The target was bacterial cyclic pyranopterin monophosphate synthase: MGKLSHIDAENRPTMVDVSEKAAGSRTAHARTRVRLPETITAHISGEEIATKKGPVFATAIIAGVMAAKKTHELIPFCHPLGLENCKVAVELQGNDVVIDCHCKVHHKTGVEMEALTGASVAALTVYDMLKAMSHDIVIHETRLVSKTGGKQDFHRDD

The starting nanobody, numbered sequentially along its chain, was: QVQLQESGGGLVQPGGSLRLSCAASGLTISKKYMSWYRQAPGKERELVATTNGFDGSTQYADSVKGRFTISRDNAKNTVSLQMNSLKPEDTAVYYCNLQYVEKRILNEYWGQGTQVTVSS

Co-folded model of the target and the binder:
């Protein structure tokens, strides 16, 4: 009877005990999309949107990386992790701001929540910095694209 | 070559104050994010305070809000952390951090750290 039991029949939140797992290289990639109305995108020049609060895409990159490092403070069942690497990429594709967050750690648990948090906070930052220009900004989907190094790898076709 | 050098750490009694300073060389701190992080023994490094070089806004960890103040001096190319009402829980190595994005690539630099010890 030595196996941990999870109370999953009712989908209750739980923290997985990782004290006995071997540490290894773990990666995750999350993506989110922010649809901007054309009234905003028609005024974009080059690779950035400048505001009085600063550059939108650069600020979102910084905010996403900082948030991924603080995921354990935001998501109650996440372990504190020392990320080896976190990269947030922000691209405008048509009217969509596409945000990709990649995280890597050497640890006993995965980093998919760190990647999802980084992407999500970067998206919220884009929204916040542009919200005075329009109420029609939409954050569409935030999804796990891939993860590696756990019991099973996952990869989503886009 | 970008370098960050912290100073101002030391031993202080509970309730005391210290002022940390971080001198940057190799680039200007204007329009950059400057932060202080800390790491206590056996713990992960945590964000303490951030100043945004574009609008001057600041953010603080809840554990230091109201006690610590981050400030920047672009002319001297320094960022400082005034730490008041220090508690034993503030004992850590404090690191200066600089971040900026150029051509959508995040650049990040760390200082070597300065020890702060709060103990009677």

All structures and binding changes described here were predicted by a model, not measured.

The first candidate changed lysine 31 to glycine and tyrosine 33 to tryptophan in CDR1. Lys31 had no steady contact with the target, while Tyr33 lay against the target's helical Ile62. The pair was expected to help binding, and this candidate became the parent. Trp33 covered target Met66 as well as Ile62, and the binder's framework added contacts from Tyr37 to target Lys69 and from Glu44 to target Gly82. Gly31 made no lasting contact, so the larger ring on a hydrophobic surface was the likelier cause, although neither change was tested alone.

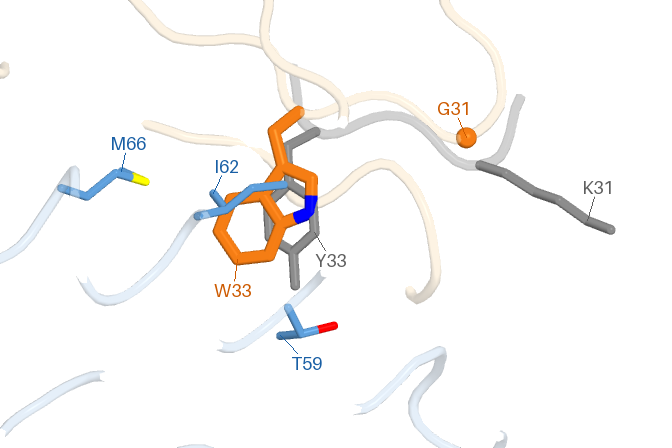
Tyrosine 33 to tryptophan and lysine 31 to glycine, with old side chains in gray, new ones in orange and target Thr59, Ile62 and Met66 in blue. These views use one predicted model apiece and draw its polar contacts as dashes; the text goes by what most predictions agree on, which may be fewer bonds.

In CDR3, tyrosine 100 to arginine was paired with leucine 106 to glutamine. Tyr100 had grazed target Ile62, and Leu106 had rested on target Val65. This candidate was expected to hurt binding. Arg100 found no steady partner, Gln106 sat against target Ile61 instead of Val65, and binder Glu44 lost its packing with target Gly82. Both new side chains were probably too polar for this hydrophobic stretch of helix.

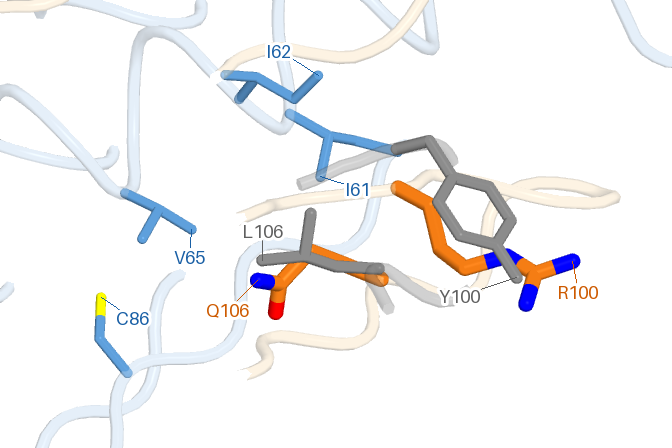
Leucine 106 to glutamine and tyrosine 100 to arginine, with target Ile61, Ile62 and Val65.

The next candidate changed phenylalanine 54 to proline in CDR2 and arginine 104 to serine in CDR3. Phe54 had lain against target Gly54 and Pro55. Arg104 had hydrogen-bonded to the backbone of target Glu47 and Val90 while leaning on Glu47 and Phe57. The changes were expected to hurt greatly. Pro54 kept the same partners, but Ser104 only brushed the target, apparently too short to replace arginine's hydrogen bonds. Binder Leu106 gained target Ile62, while the framework lost its contact with target Lys69 and its hydrogen bond to Gly82.

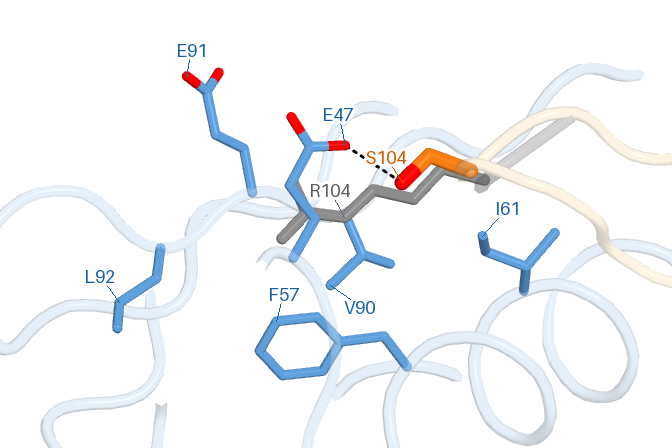
Arginine 104 to serine, with target Glu47, Phe57, Ile61 and Val90.

Threonine 50 to isoleucine, at a CDR2 position touching target Met66, was combined with arginine 104 to aspartate, at the position bonded to the target backbone. Together they were expected to hurt. Ile50 still met Met66, but Asp104 placed a negative charge near target Glu47, where repulsion was plausible. The binder shifted, gaining a hydrogen bond from its Asn52 to the backbone of target Lys53 and losing framework contacts with target Lys69, Leu81 and Gly82.

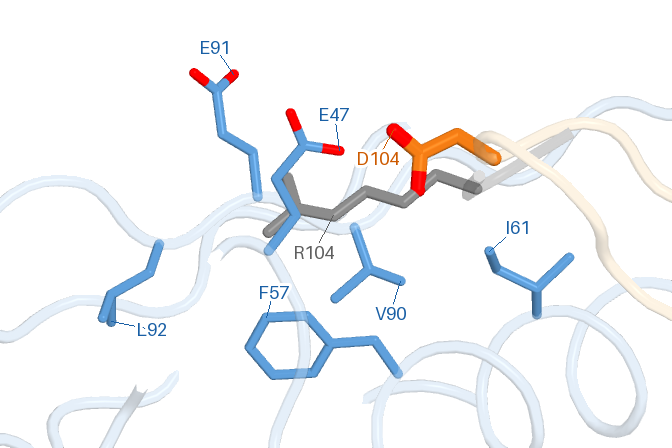
Arginine 104 to aspartate, with target Glu47, Phe57 and Val90.

Another candidate changed phenylalanine 54 to tyrosine, beside target Gly54 and Pro55, and arginine 104 to tyrosine, beside target Glu47, Phe57 and Val90. It was expected to hurt severely. The model could not place the binder with confidence, so no new contacts could be assigned. A rigid tyrosine may have been unable to reproduce the hydrogen bonds of arginine's guanidinium group.

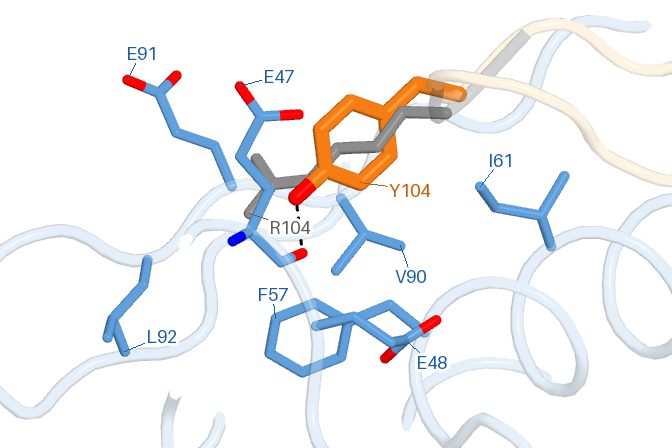
Arginine 104 to tyrosine, with target Glu47, Phe57 and Val90.

Serine 35 to aspartate altered a CDR1 residue that lightly touched target Met66. This single change was expected to hurt greatly, and the binding geometry became uncertain. The likely cost was burying a carboxylate, which needs water or polar partners, next to a methionine.

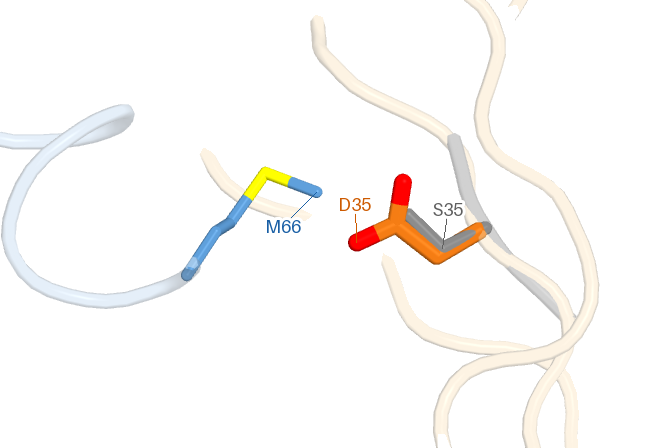
Serine 35 to aspartate, laid onto the parent's pose beside target Met66.

Tyrosine 100 to glutamate came with glutamate 108 to arginine. In the parent's CDR3, Tyr100 skimmed target Ile62 and Glu108 formed a salt bridge with target Lys69. The combination was expected to hurt substantially and gave no reliable complex. Reversing the charge at 108 would presumably have turned attraction to Lys69 into repulsion, though Glu100 may also have contributed.

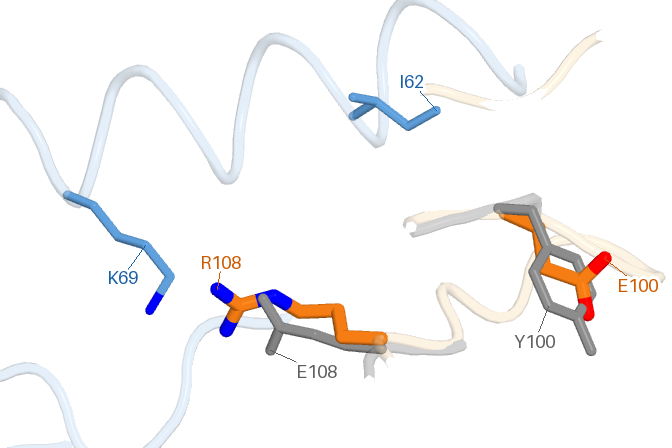
Glutamate 108 to arginine and tyrosine 100 to glutamate, with target Ile62 and Lys69.

Phenylalanine 54 to tyrosine was next paired with valine 101 to threonine. Phe54 had contacted target Gly54 and Pro55, and Val101 in CDR3 had nestled among the target's helical Ala58, Ile61 and Ile62. These changes were expected to hurt. Tyr54 touched target Pro55 and Thr59, while Thr101 hydrogen-bonded to the Ala58 backbone but lost both isoleucines. The new bond probably did not repay the lost hydrophobic contact.

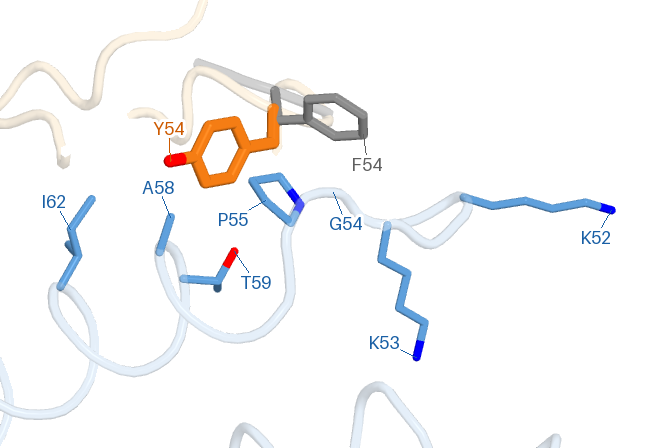
Phenylalanine 54 to tyrosine, with target Gly54, Pro55 and Thr59.

Tryptophan 33 to glutamine replaced the CDR1 ring that covered target Ile62 and Met66. On its own, this change was expected to hurt severely, and the binder's position could no longer be trusted. A smaller, polar amide was probably a poor substitute for a broad aromatic face over two hydrophobic side chains.

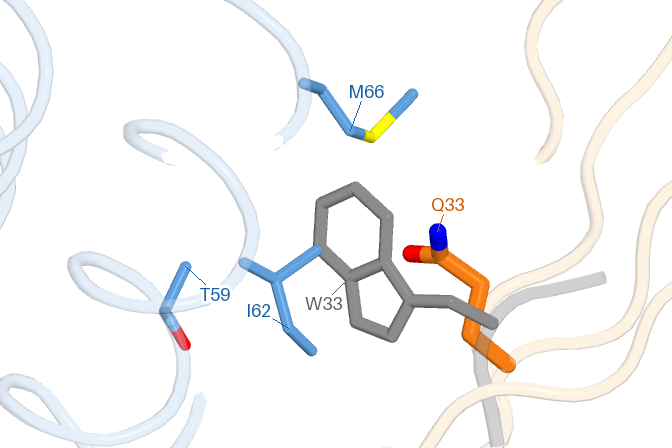
Tryptophan 33 to glutamine, with target Thr59, Ile62 and Met66.

Valine 101 to alanine, made alone, shortened the side chain facing target Ala58, Ile61 and Ile62. It was expected to hurt binding. Ala101 kept the first two contacts but no longer reached Ile62, and binder Leu106 picked up Ile61. Valine's two methyl groups seemed to be needed to fill the site.

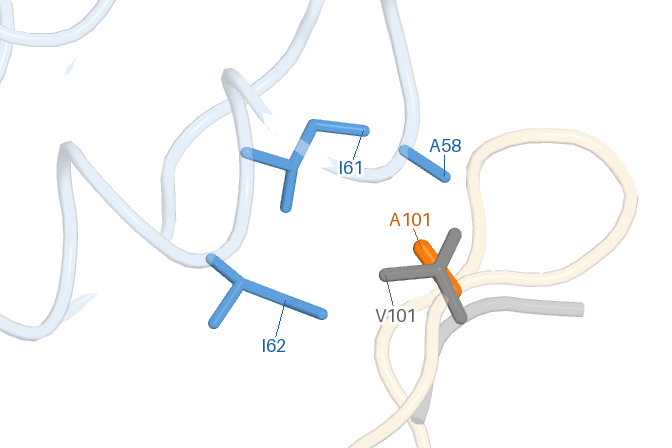
Valine 101 to alanine, with target Ala58, Ile61 and Ile62.

The following candidate changed glutamine 59 to leucine in CDR2 and valine 101 to phenylalanine. Gln59 had just reached target Lys70, and Val101 had sat among target Ala58, Ile61 and Ile62. The two were expected to hurt greatly, and no dependable binding arrangement emerged. A phenyl ring may have been too bulky for the space valine occupied, although the effect of Leu59 could not be separated.

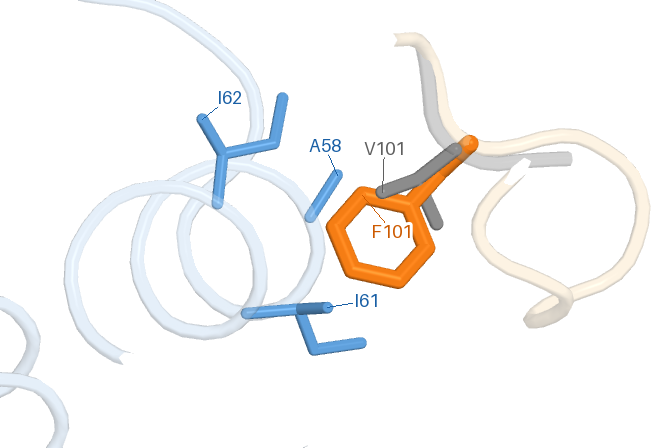
Valine 101 to phenylalanine, laid onto the parent's pose beside target Ala58, Ile61 and Ile62.

Valine 101 to leucine and arginine 104 to lysine were conservative changes at the residues facing the target helix and the backbone of target Glu47 and Val90, respectively. They were expected to hurt severely, leaving the complex too uncertain to assign contacts. Lysine retained the positive charge but perhaps could not bridge two backbone sites as a guanidinium group did, and the longer leucine may have crowded the helix.

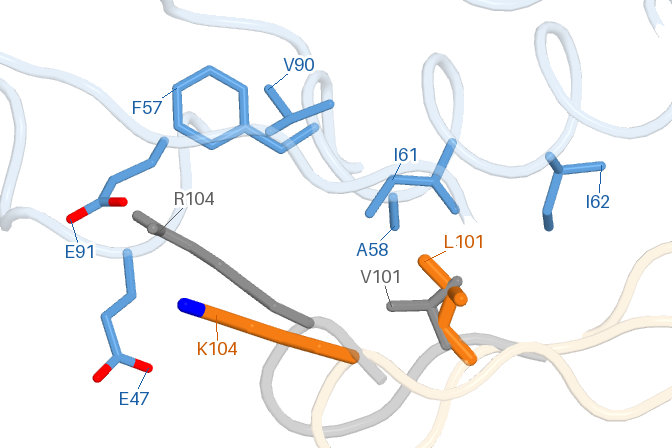
Arginine 104 to lysine and valine 101 to leucine, with target Glu47, Ala58, Ile61, Ile62 and Val90.

Valine 101 to leucine was also combined with arginine 104 to serine. Here too, Val101 had met target Ala58, Ile61 and Ile62, and Arg104 had met target Glu47, Phe57 and Val90. This pairing was likewise expected to hurt greatly. The binder had no well-defined placement, suggesting that a small residue at 104 did not make up for a larger one at 101.

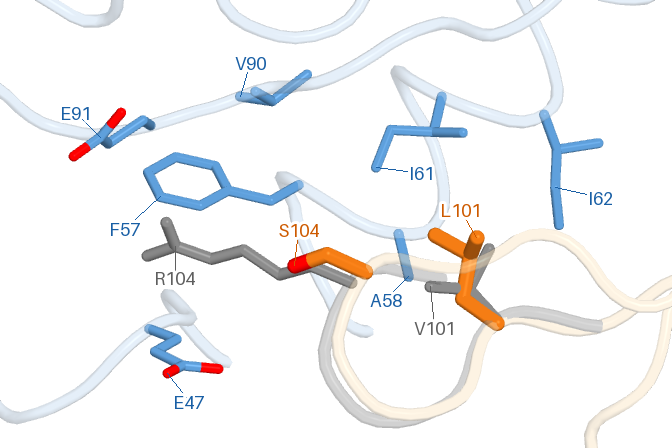
Arginine 104 to serine and valine 101 to leucine, with target Glu47, Phe57, Ala58, Ile62 and Val90.

Phenylalanine 54 to valine was made together with leucine 106 to phenylalanine. Phe54 had rested on target Gly54 and Pro55, and Leu106 on target Val65. The candidate was expected to hurt substantially. Phe106 spread across target Ile61, Ile62 and Val65, but Val54 only grazed target Lys53, Gly54 and Pro55, and the framework lost its packing against target Lys69 and Gly82. Removing the ring at 54 may have been costly, or the added bulk at 106 may have held the framework away.

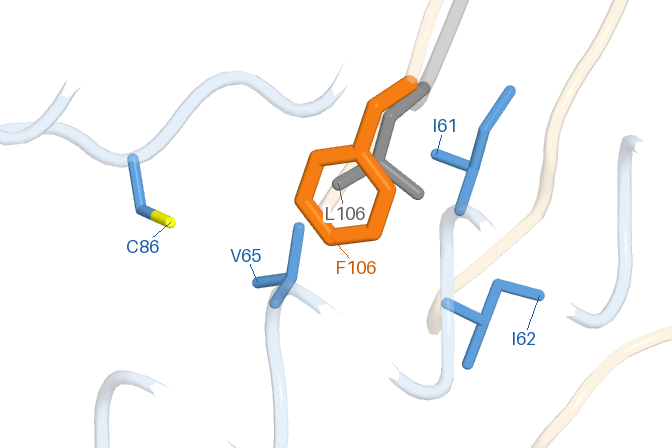
Leucine 106 to phenylalanine, with target Ile61, Ile62 and Val65.

Valine 101 to leucine was then tested alone, in the site formed by target Ala58, Ile61 and Ile62. It was expected to hurt severely, and again no credible complex was obtained. One extra carbon and a different branch point were apparently more than the site could accommodate. Because leucine was this damaging by itself, the two earlier candidates containing it said little about lysine or serine at 104.

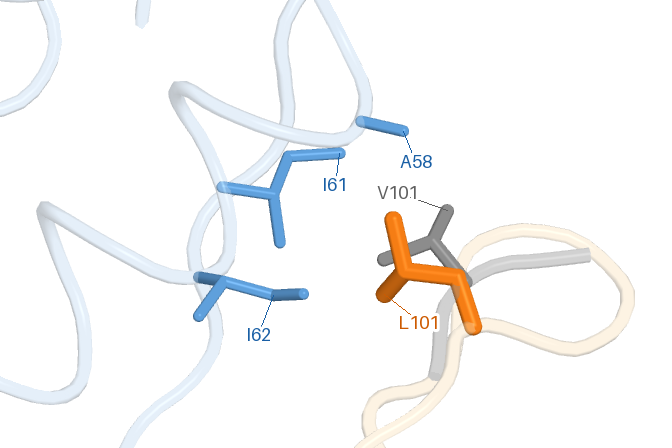
Valine 101 to leucine, with target Ala58, Ile61 and Ile62.

Another candidate combined phenylalanine 54 to tyrosine with asparagine 107 to aspartate. Phe54 had touched target Gly54 and Pro55, whereas Asn107 in CDR3 had no regular partner on the target. The changes were expected to help, and both were carried into the new parent. Tyr54 extended from target Pro55 onto the helical Ala58, Thr59 and Ile62, while Asp107 made no persistent contact. The wider footprint was a plausible cause, though an indirect effect of Asp107 could not be excluded. The earlier Tyr54 candidates may have suffered from their accompanying changes at 101 and 104.

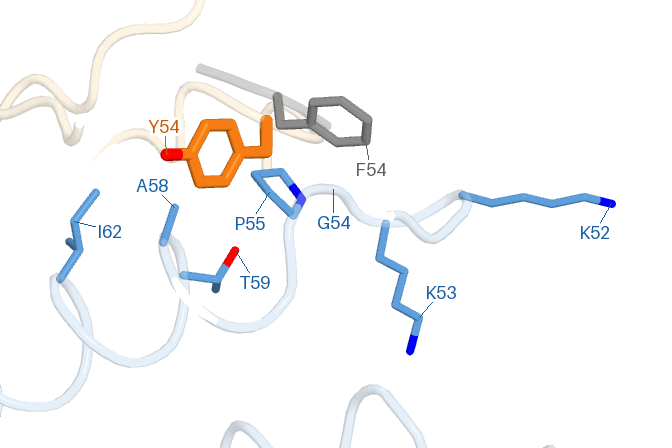
Phenylalanine 54 to tyrosine, with target Pro55, Ala58, Thr59 and Ile62.

In this parent, tyrosine 54 to threonine was paired with valine 101 to leucine. Both original residues had touched target Ala58 and Ile62, with Tyr54 also covering target Pro55 and Thr59, and Val101 target Ile61. The pair was expected to hurt greatly, and the binder's orientation was unresolved. Leu101 could have accounted for this alone, so the cost of losing the tyrosine ring remained unknown.

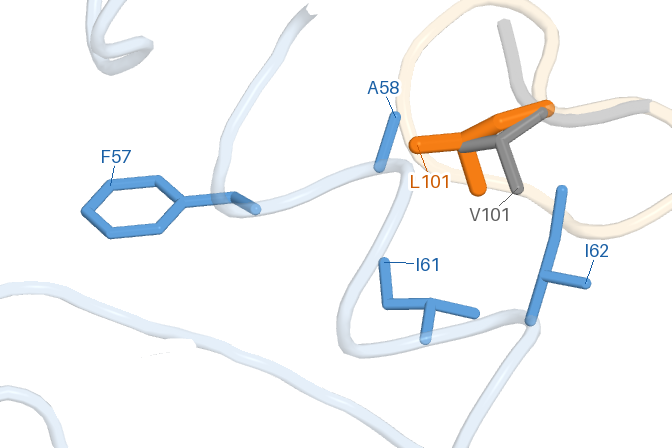
Valine 101 to leucine, laid onto the parent's pose beside target Phe57, Ala58, Ile61 and Ile62.

Glutamine 99 to methionine altered a CDR3 residue in glancing contact with target Ile62, Val65, Met66 and Lys69. This single change was expected to help and was kept. Met99 settled against target Met66, although binder Leu47 lost its own contact with that residue. A flexible, nonpolar side chain of similar length probably suited this hydrophobic face better than an amide did.

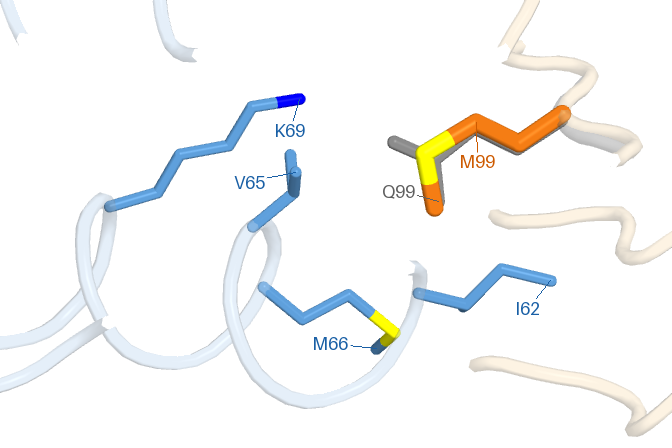
Glutamine 99 to methionine, with target Ile62, Val65, Met66 and Lys69.

That candidate was the best overall, and its sequence was: QVQLQESGGGLVQPGGSLRLSCAASGLTISGKWMSWYRQAPGKERELVATTNGYDGSTQYADSVKGRFTISRDNAKNTVSLQMNSLKPEDTAVYYCNLMYVEKRILDEYWGQGTQVTVSS

It carried lysine 31 to glycine, tyrosine 33 to tryptophan, phenylalanine 54 to tyrosine, glutamine 99 to methionine and asparagine 107 to aspartate. Together these changes were expected to help binding greatly relative to the starting nanobody, and the interface was predicted with confidence.

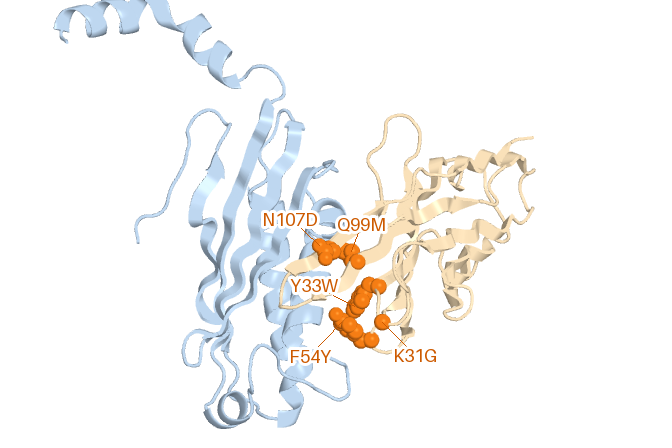
The final complex, with the target in pale blue, the binder in pale orange and side chains that differ from the start as orange spheres.

Overall, the predictions favored a binder that covered the target helix from Ala58 to Met66 with well-fitted, largely hydrophobic side chains. On the binder, these were a broad aromatic at Trp33, a second ring at Tyr54 reaching from target Pro55 to Ile62, a flexible Met99 against target Met66, and an aliphatic Leu106 over target Ile61, Ile62 and Val65. Position 101 called for valine's compact, branched shape, as alanine and leucine were each expected to hurt on their own. Around this core, the predictions favored keeping Arg104 bonded to the backbone of target Glu47 and Val90, an acidic Glu108 opposite target Lys69, and framework Tyr37 and Glu44 against target Lys69 and the Pro80 to Gly82 loop. They disfavored glutamine at 33, aspartate at 35 and extra bulk at 101. On the weaker evidence of paired changes, they also argued against replacing Arg104, placing a charge at 100, putting a polar or bulkier residue at 106, or reversing the charge at 108.